The target is a reverse transcriptase zinc-binding domain-containing protein from Paniceae.

Target sequence: MLRRRKKFLQEGYNCVLCQDGIEETVEHLFFDCPTSVSRWFALGITWSANANIHQKIYIAKQGFGQPFFMEIFLIGAWCIWKERNGLIFDNKVPCIATWKTSFKSEVADHLIRIKQNLHPSISQWLHAL

Starting minibinder sequence: MELLFREQDGKHTLFVFFRDDDDEDEEDEDKKMASLIIVIKKGDKVLFEGPLSTSKDYITDGMIDQVIAFFKIVYNQYKRQ

Computed backbone of the complex, before any changes:
């Protein structure tokens, strides 16, 4: 039985996605990890270097040019988090093709909860991926 | 549905809810699902709502803290409005 203490690791947990021995912070997992960078790039999103998290999101939002960027950001980050958990809990190997399919499914599930005036533009954007 | 976290800053409020998504016809414990639901409001107006489904196996006390920290990043972007 593993008594090691997942709740008590105060210095954090090393990122399992990149395996470079880098501590898994929110900033690393979602913005800096090469695995996560590749997922964002598949969505047409890149993060500015030498910017804090707030600035990274602000700059990317302006470059995205669509009013639904924050929904895409939330869902993309959630899918990265689930891919990380699939590796940790289920030994599922990270795979960008599988990730992209899951991302599209999550966006589709969200459409009824997003303002209806955004649905056509979101659907058009999804078809272009 | 259970309220996990609430933070108010002026007229803006962040809510995080947990919802058990078990299908009453589904008896397989290994297929249990849940949702974490972010809601961001300004006064009475919903600015953002993001129900996000996951395996219940992924939702532990430590994982909830990590997710709340991430939801606060999203919340902070909406507070600039």
């Amino acid at each position: 039985m593993l008594r090691r203490r997942k709740k008590f690791l105060q210095e954090g947990y090393n990122c399992v996605l990149c395996q470079d021995g880098i501590e898994e912070t929110v900033e690393h997992l979602f913005f800096d990890c090469p695995t996560s960078v590749s997922r964002w790039f598949a969505l047409g999103i890149t993060w500015s270097a030498n910017a804090n998290i707030h600035q990274k999101i602000y700059i990317a939002k302006q470059g995205f040019g669509q009013p639904f960027f924050m929904e895409i950001f939330l869902i993309g980050a959630w899918c990265i988090w689930k891919e990380r958990n699939g590796l940790i809990f289920d030994n599922k190997v990270p795979c960008i093709a599988t990730w992209k399919t899951s991302f599209k499914s999550e966006v589709a599930d969200h459409l009824i909860r997003i303002k209806q005036n955004l649905h056509p533009s979101i659907s058009q954007w999804l078809h272009a991926l | 549905m259970e309220l996990l976290f609430r933070e108010q800053d002026g007229k803006h409020t962040l809510f995080v809810f947990f919802r058990d998504d078990d299908d009453e016809d589904e008896e397989d414990e290994d297929k249990k699902m849940a949702s974490l639901i972010i809601v961001i409001k300004k006064g009475d107006k919903v600015l953002f709502e993001g129900p996000l489904s996951t395996s219940k196996d992924y939702i532990t006390d430590g994982m909830i803290d990590q997710v709340i920290a991430f939801f606060k990043i999203v919340y902070n972007q909406y507070k600039r409005q």

None of these binders has been made or tested, so every structure and outcome is computed rather than measured.

Does R19→K + Y58→A help or hurt? The binder's R19 has no lasting target contact, while its loop residue Y58 rests against target W81, N85 and F89 and hydrogen-bonds to D90. It hurts predicted binding badly. The mutant cannot be placed reliably on the target, probably because alanine lacks the ring's bulk, though the edits are not tried separately.

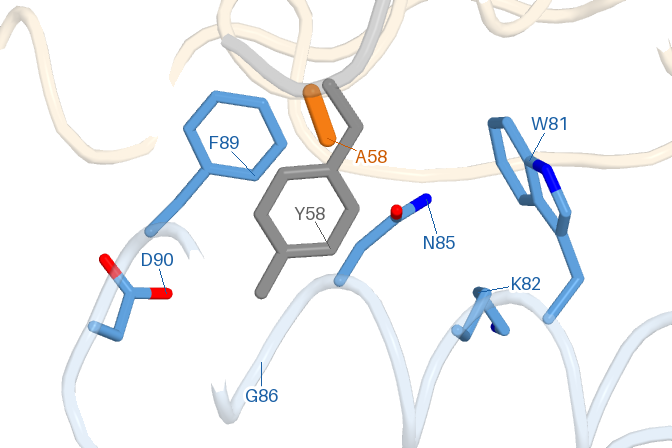
Y58→A, laid onto the earlier pose, with the old side chain gray, the new one orange and target W81, N85, F89 and D90 blue. These views use one predicted model apiece and draw its polar contacts as dashes; the discussion ignores those that don't recur across predictions.

How would Q66→H change engagement, given that this glutamine on the binder's helix hydrogen-bonds to target E24 and W81? It greatly weakens modelled engagement. Histidine touches W81 but makes neither bond, the pose shifts, and binder S53 loses its backbone hydrogen bonds to target W78 and K82. Glutamine's flexible amide may help hold the binder in register.

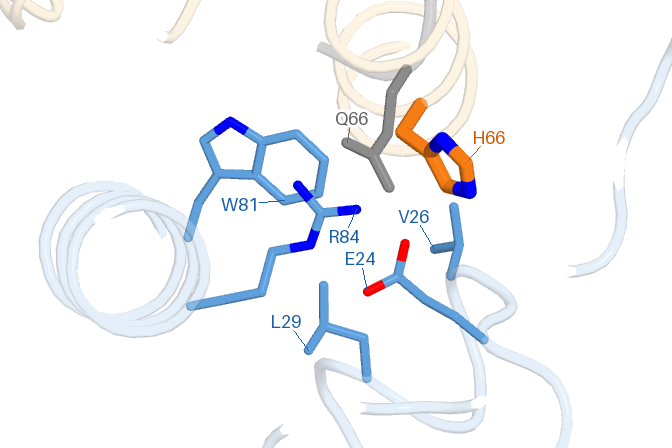
Q66→H beside target E24, V26, L29, W81 and R84.

Is V74→Y likely to make the binder stickier? This helix valine sits against target F73. No, it is predicted to be far less sticky. No dependable bound arrangement emerges, which suggests that tyrosine is too large for the space.

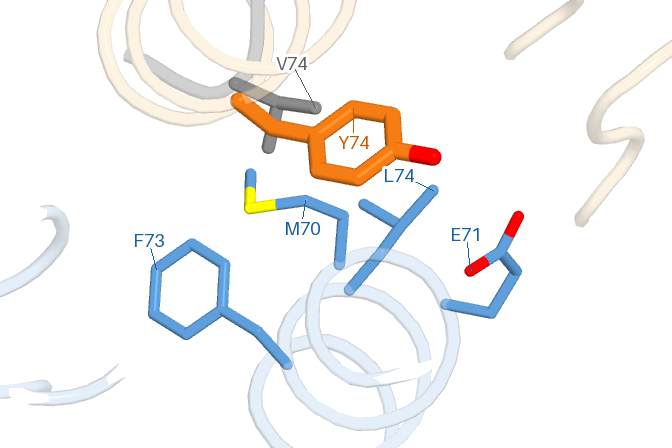
V74→Y near target M70, E71, F73 and L74.

Does Q66→V, replacing the binder's hydrogen-bond partner for target E24 and W81, help or hurt? The prediction is that it hurts severely. Valine finds nonpolar contacts with target L9, F30 and W81, but the binder shifts and loosens its hold on target L74 and W78. Hydrophobic contact seems a poor substitute for directional bonds here.

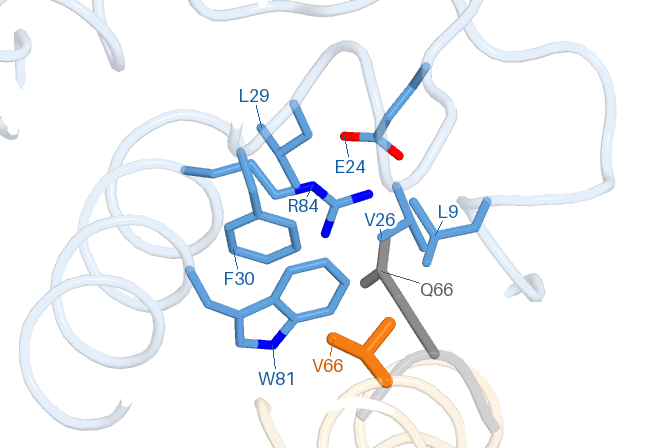
Q66→V among target L9, E24, F30 and W81.

How would L52→F + F71→D change engagement? Binder L52, on the fourth strand, touches target L74 and W78, and binder F71 meets L74 from the helix. Computed engagement weakens sharply. F52 additionally reaches target I75 and H110, but D71 only grazes L74, and binder S53 loses its backbone bonds. A carboxylate beside a hydrophobic patch may be costly, or the larger ring may displace the strand.

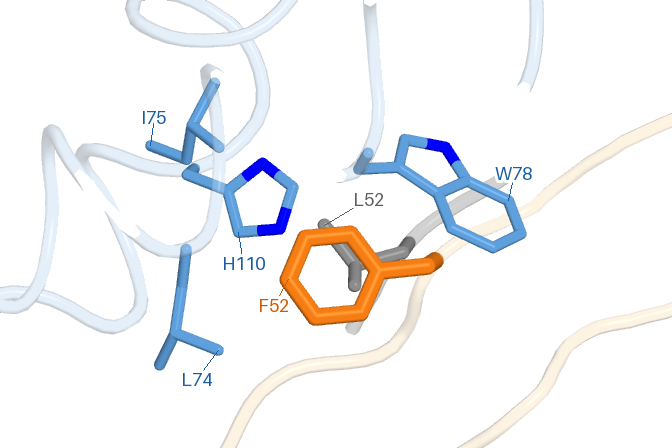
L52→F with target L74, I75, W78 and H110.

Is Q77→F likely to make the binder stickier? This glutamine, late in the helix, hydrogen-bonds to target H54 and lies against I57 and M70. Yes, it is predicted to be stickier, and the mutant becomes the parent sequence for what follows. The ring spreads across the target's H54, I57, Y58, K61 and M70, plausibly burying enough surface to repay the lost bond. Binder S53 also gains hydrogen bonds to target E106.

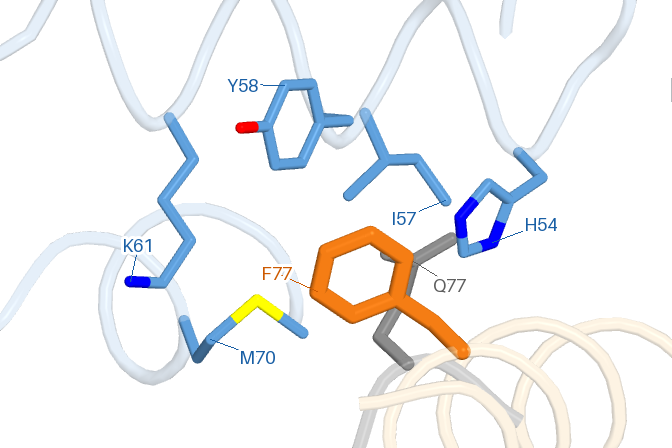
Q77→F with target H54, I57, Y58, K61 and M70.

Does D30→N help or hurt, at a binder loop position with no persistent target contact? Neither, as predicted binding stays about level, and the edit is not kept. Asparagine also stays clear of the target, so this charge probably matters little.

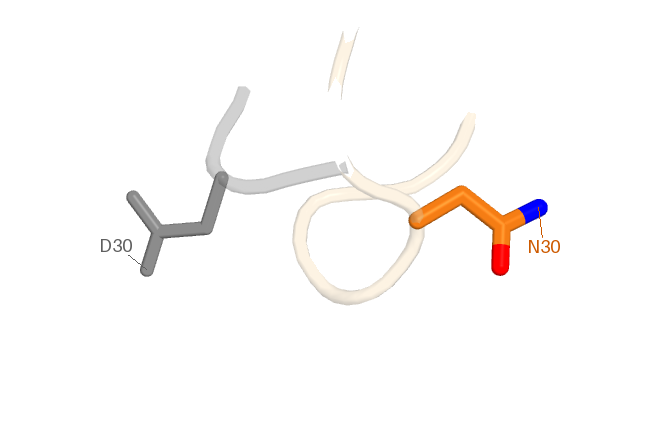
D30→N, with the old binder laid onto the new pose and no target residue near enough to draw.

How would Y58→N change engagement? In the parent sequence, this binder tyrosine covers target W81, N85, G86 and F89 and hydrogen-bonds to D90. Engagement is predicted to be much weaker. Asparagine merely brushes N85, F89 and D90, and some of the binder's strand contacts slip too. A short polar side chain apparently cannot span this surface.

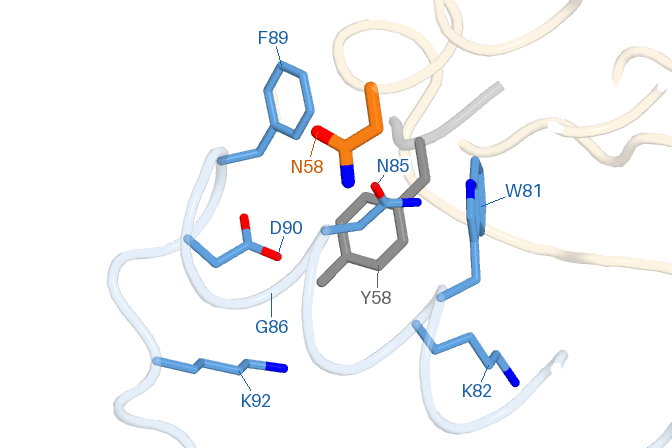
Y58→N facing target W81, N85, G86, F89 and D90.

Is M63→T likely to make the binder stickier? The methionine, early in the helix, leans on target R84 and F89. Yes, it is expected to be stickier, and the edit joins the parent sequence. Threonine keeps F89 and trades R84 for W81, which binder T54 now touches too, although binder S53 lets go of target E106. The compact side chain may let this region settle closer to W81.

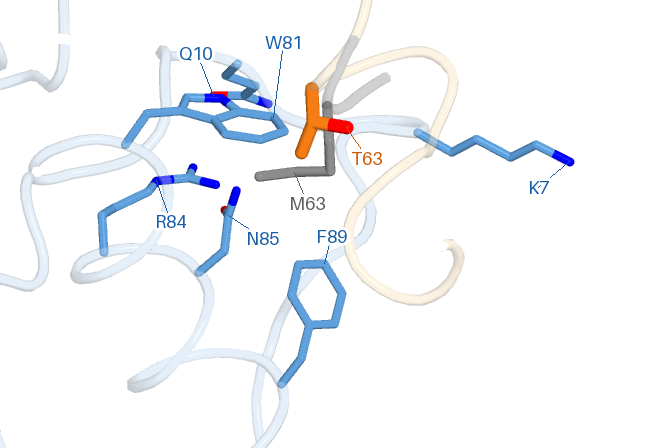
M63→T beside target W81, R84, N85 and F89.

Does Q66→F + F71→P help or hurt? On the binder's helix, Q66 bonds to target E24 and W81, and F71 touches target L74. It hurts modelled binding. F66 lies across target E24, T25, V26, L29 and W81 without those bonds, while P71 scarcely reaches L74. Proline also tends to disrupt helices, so either edit could be responsible.

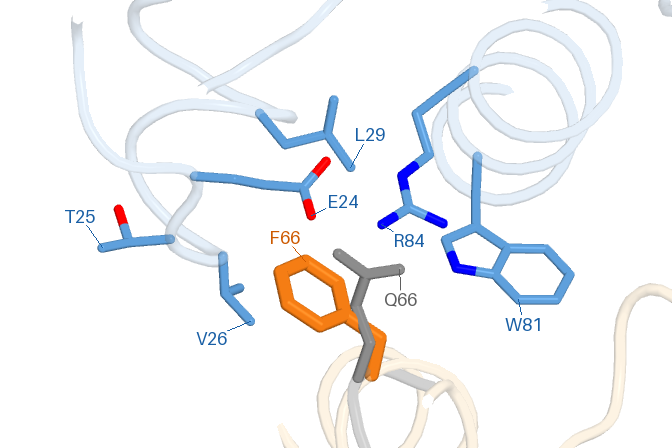
Q66→F among target E24, T25, V26, L29 and W81.

How would V67→A change engagement, when this valine on the binder's helix nestles against target W78 and W81? It leaves predicted engagement essentially unchanged, and the parent sequence keeps valine. Alanine retains only W81, and binder Q66 loses its bond to that residue, but binder S53 and Y58 regain contacts with target E106 and W81, respectively. The gains may offset the losses.

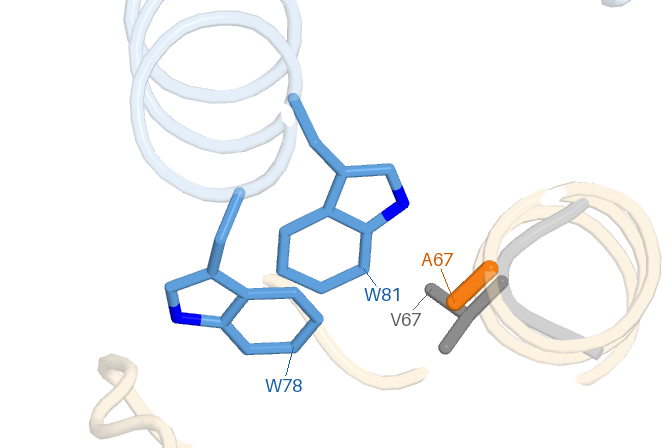
V67→A next to target W78 and W81.

Is T60→F likely to make the binder stickier? This loop threonine rests on target F89. No, it is computed to be much less sticky. Phenylalanine leaves F89 and only skims target L2, while binder T63 loses F89 as well. The ring probably cannot fit where threonine sits, and so disturbs its neighbours.

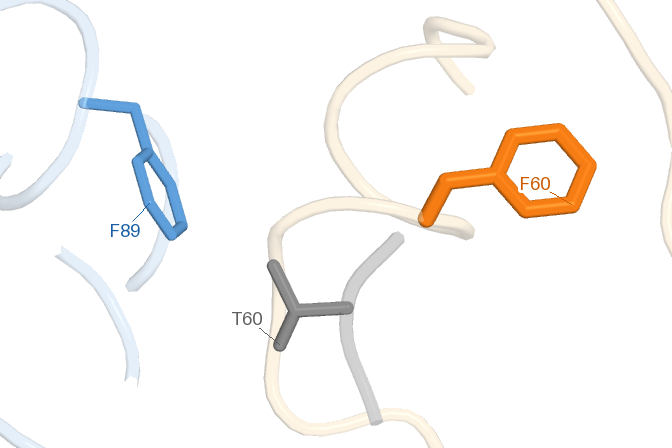
T60→F with target F89.

Does D57→I + Y58→T help or hurt? In the binder's loop, D57 sits near the similarly negative target D90, while Y58 bonds to D90 and covers target K82, N85, G86 and F89. It hurts predicted binding a great deal. I57 finds no regular partner, and T58 hardly reaches target W81 and N85. Any relief from charge repulsion is presumably outweighed by losing tyrosine's coverage.

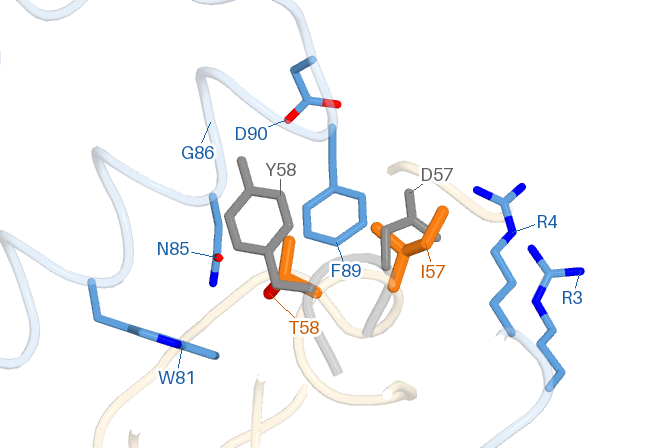
D57→I + Y58→T near target W81, N85, G86, F89 and D90.

How would F48→L + D57→K change engagement? Binder F48, on the fourth strand, contacts target M70, E71 and L74, and binder D57 still faces the negative charge of target D90. Modelled engagement strengthens, and both edits enter the parent sequence. Leucine keeps E71 and L74, while lysine forms a salt bridge with D90. Turning repulsion into attraction is an appealing explanation, but strand contacts also rearrange, and neither edit is tried alone.

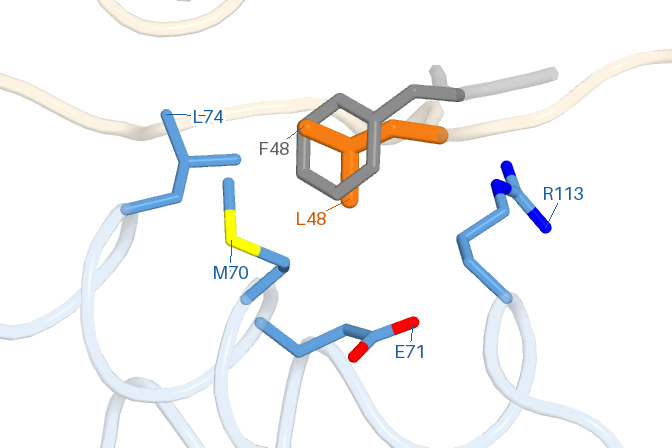
F48→L beside target M70, E71, L74 and R113.

Is Y58→M + D61→Q likely to make the binder stickier? Its Y58 lies over target N85, G86 and F89 and bonds to D90, while its helix residue D61 has no stable target contact. No, predicted stickiness is about unchanged, and neither edit is kept. Methionine holds N85 and F89 without the hydrogen bond, and Q61 stays off the target. Reach and nonpolar bulk may matter more than the hydroxyl, at least with binder K57 next door.

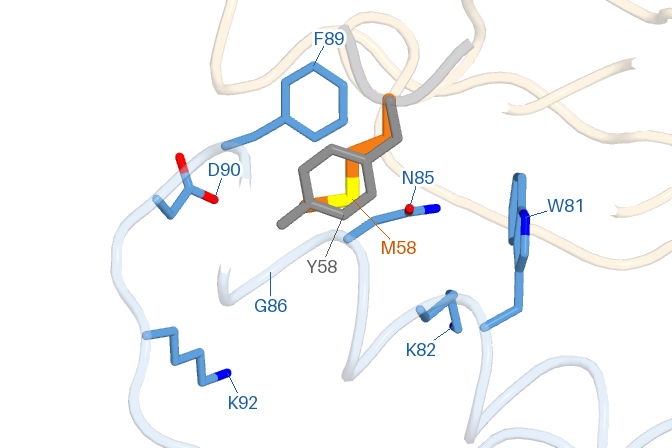
Y58→M facing target N85, G86, F89 and D90.

Does F18→M help or hurt, at a position on the binder's second strand that makes no sustained target contact? Neither, by prediction, so the parent sequence stands. Methionine finds no lasting partner either, as would be expected outside the interface.

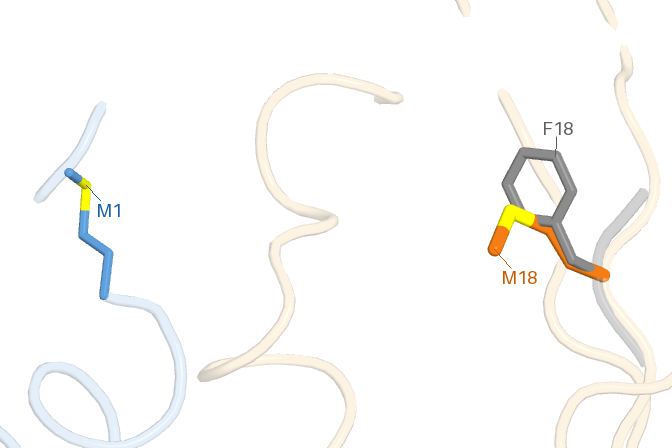
F18→M with target M1.

The best design overall carries F48→L + D57→K + M63→T + Q77→F and is predicted to bind far better than the starting sequence.

Final sequence: MELLFREQDGKHTLFVFFRDDDDEDEEDEDKKMASLIIVIKKGDKVLLEGPLSTSKKYITDGTIDQVIAFFKIVYNFYKRQ

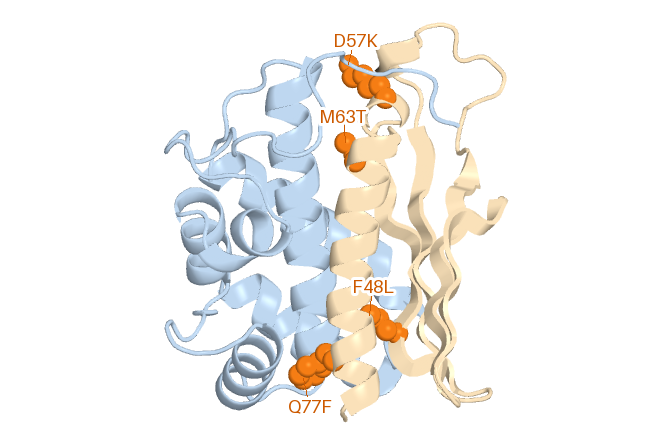
The whole final complex, with the target pale blue, the binder pale orange and side chains that differ from the start as orange spheres.

So what does this target want from a binder? The predictions favor a helix and a strand that cover the hydrophobic surface around target F73, L74, W78 and W81. Binder L48, L52, F70, F71 and V74 supply nonpolar side chains, while its S53 backbone and Q66 amide add hydrogen bonds that appear to set the pose. Toward one end, an aromatic ring at binder position 77 suits the patch around target I57. Toward the other, the predictions favor compact threonines at binder positions 60 and 63, tyrosine or perhaps methionine at 58 to cover target F89, and probably a positive charge at 57 opposite target D90.

Binder position 67 tolerates alanine, and the edits at 18 and 30 make little difference. The predictions argue against short side chains at 58, bulky rings at 60 or 74, and giving up glutamine at 66. Aspartate or proline at 71 also looks unwise, though each appears only alongside another edit.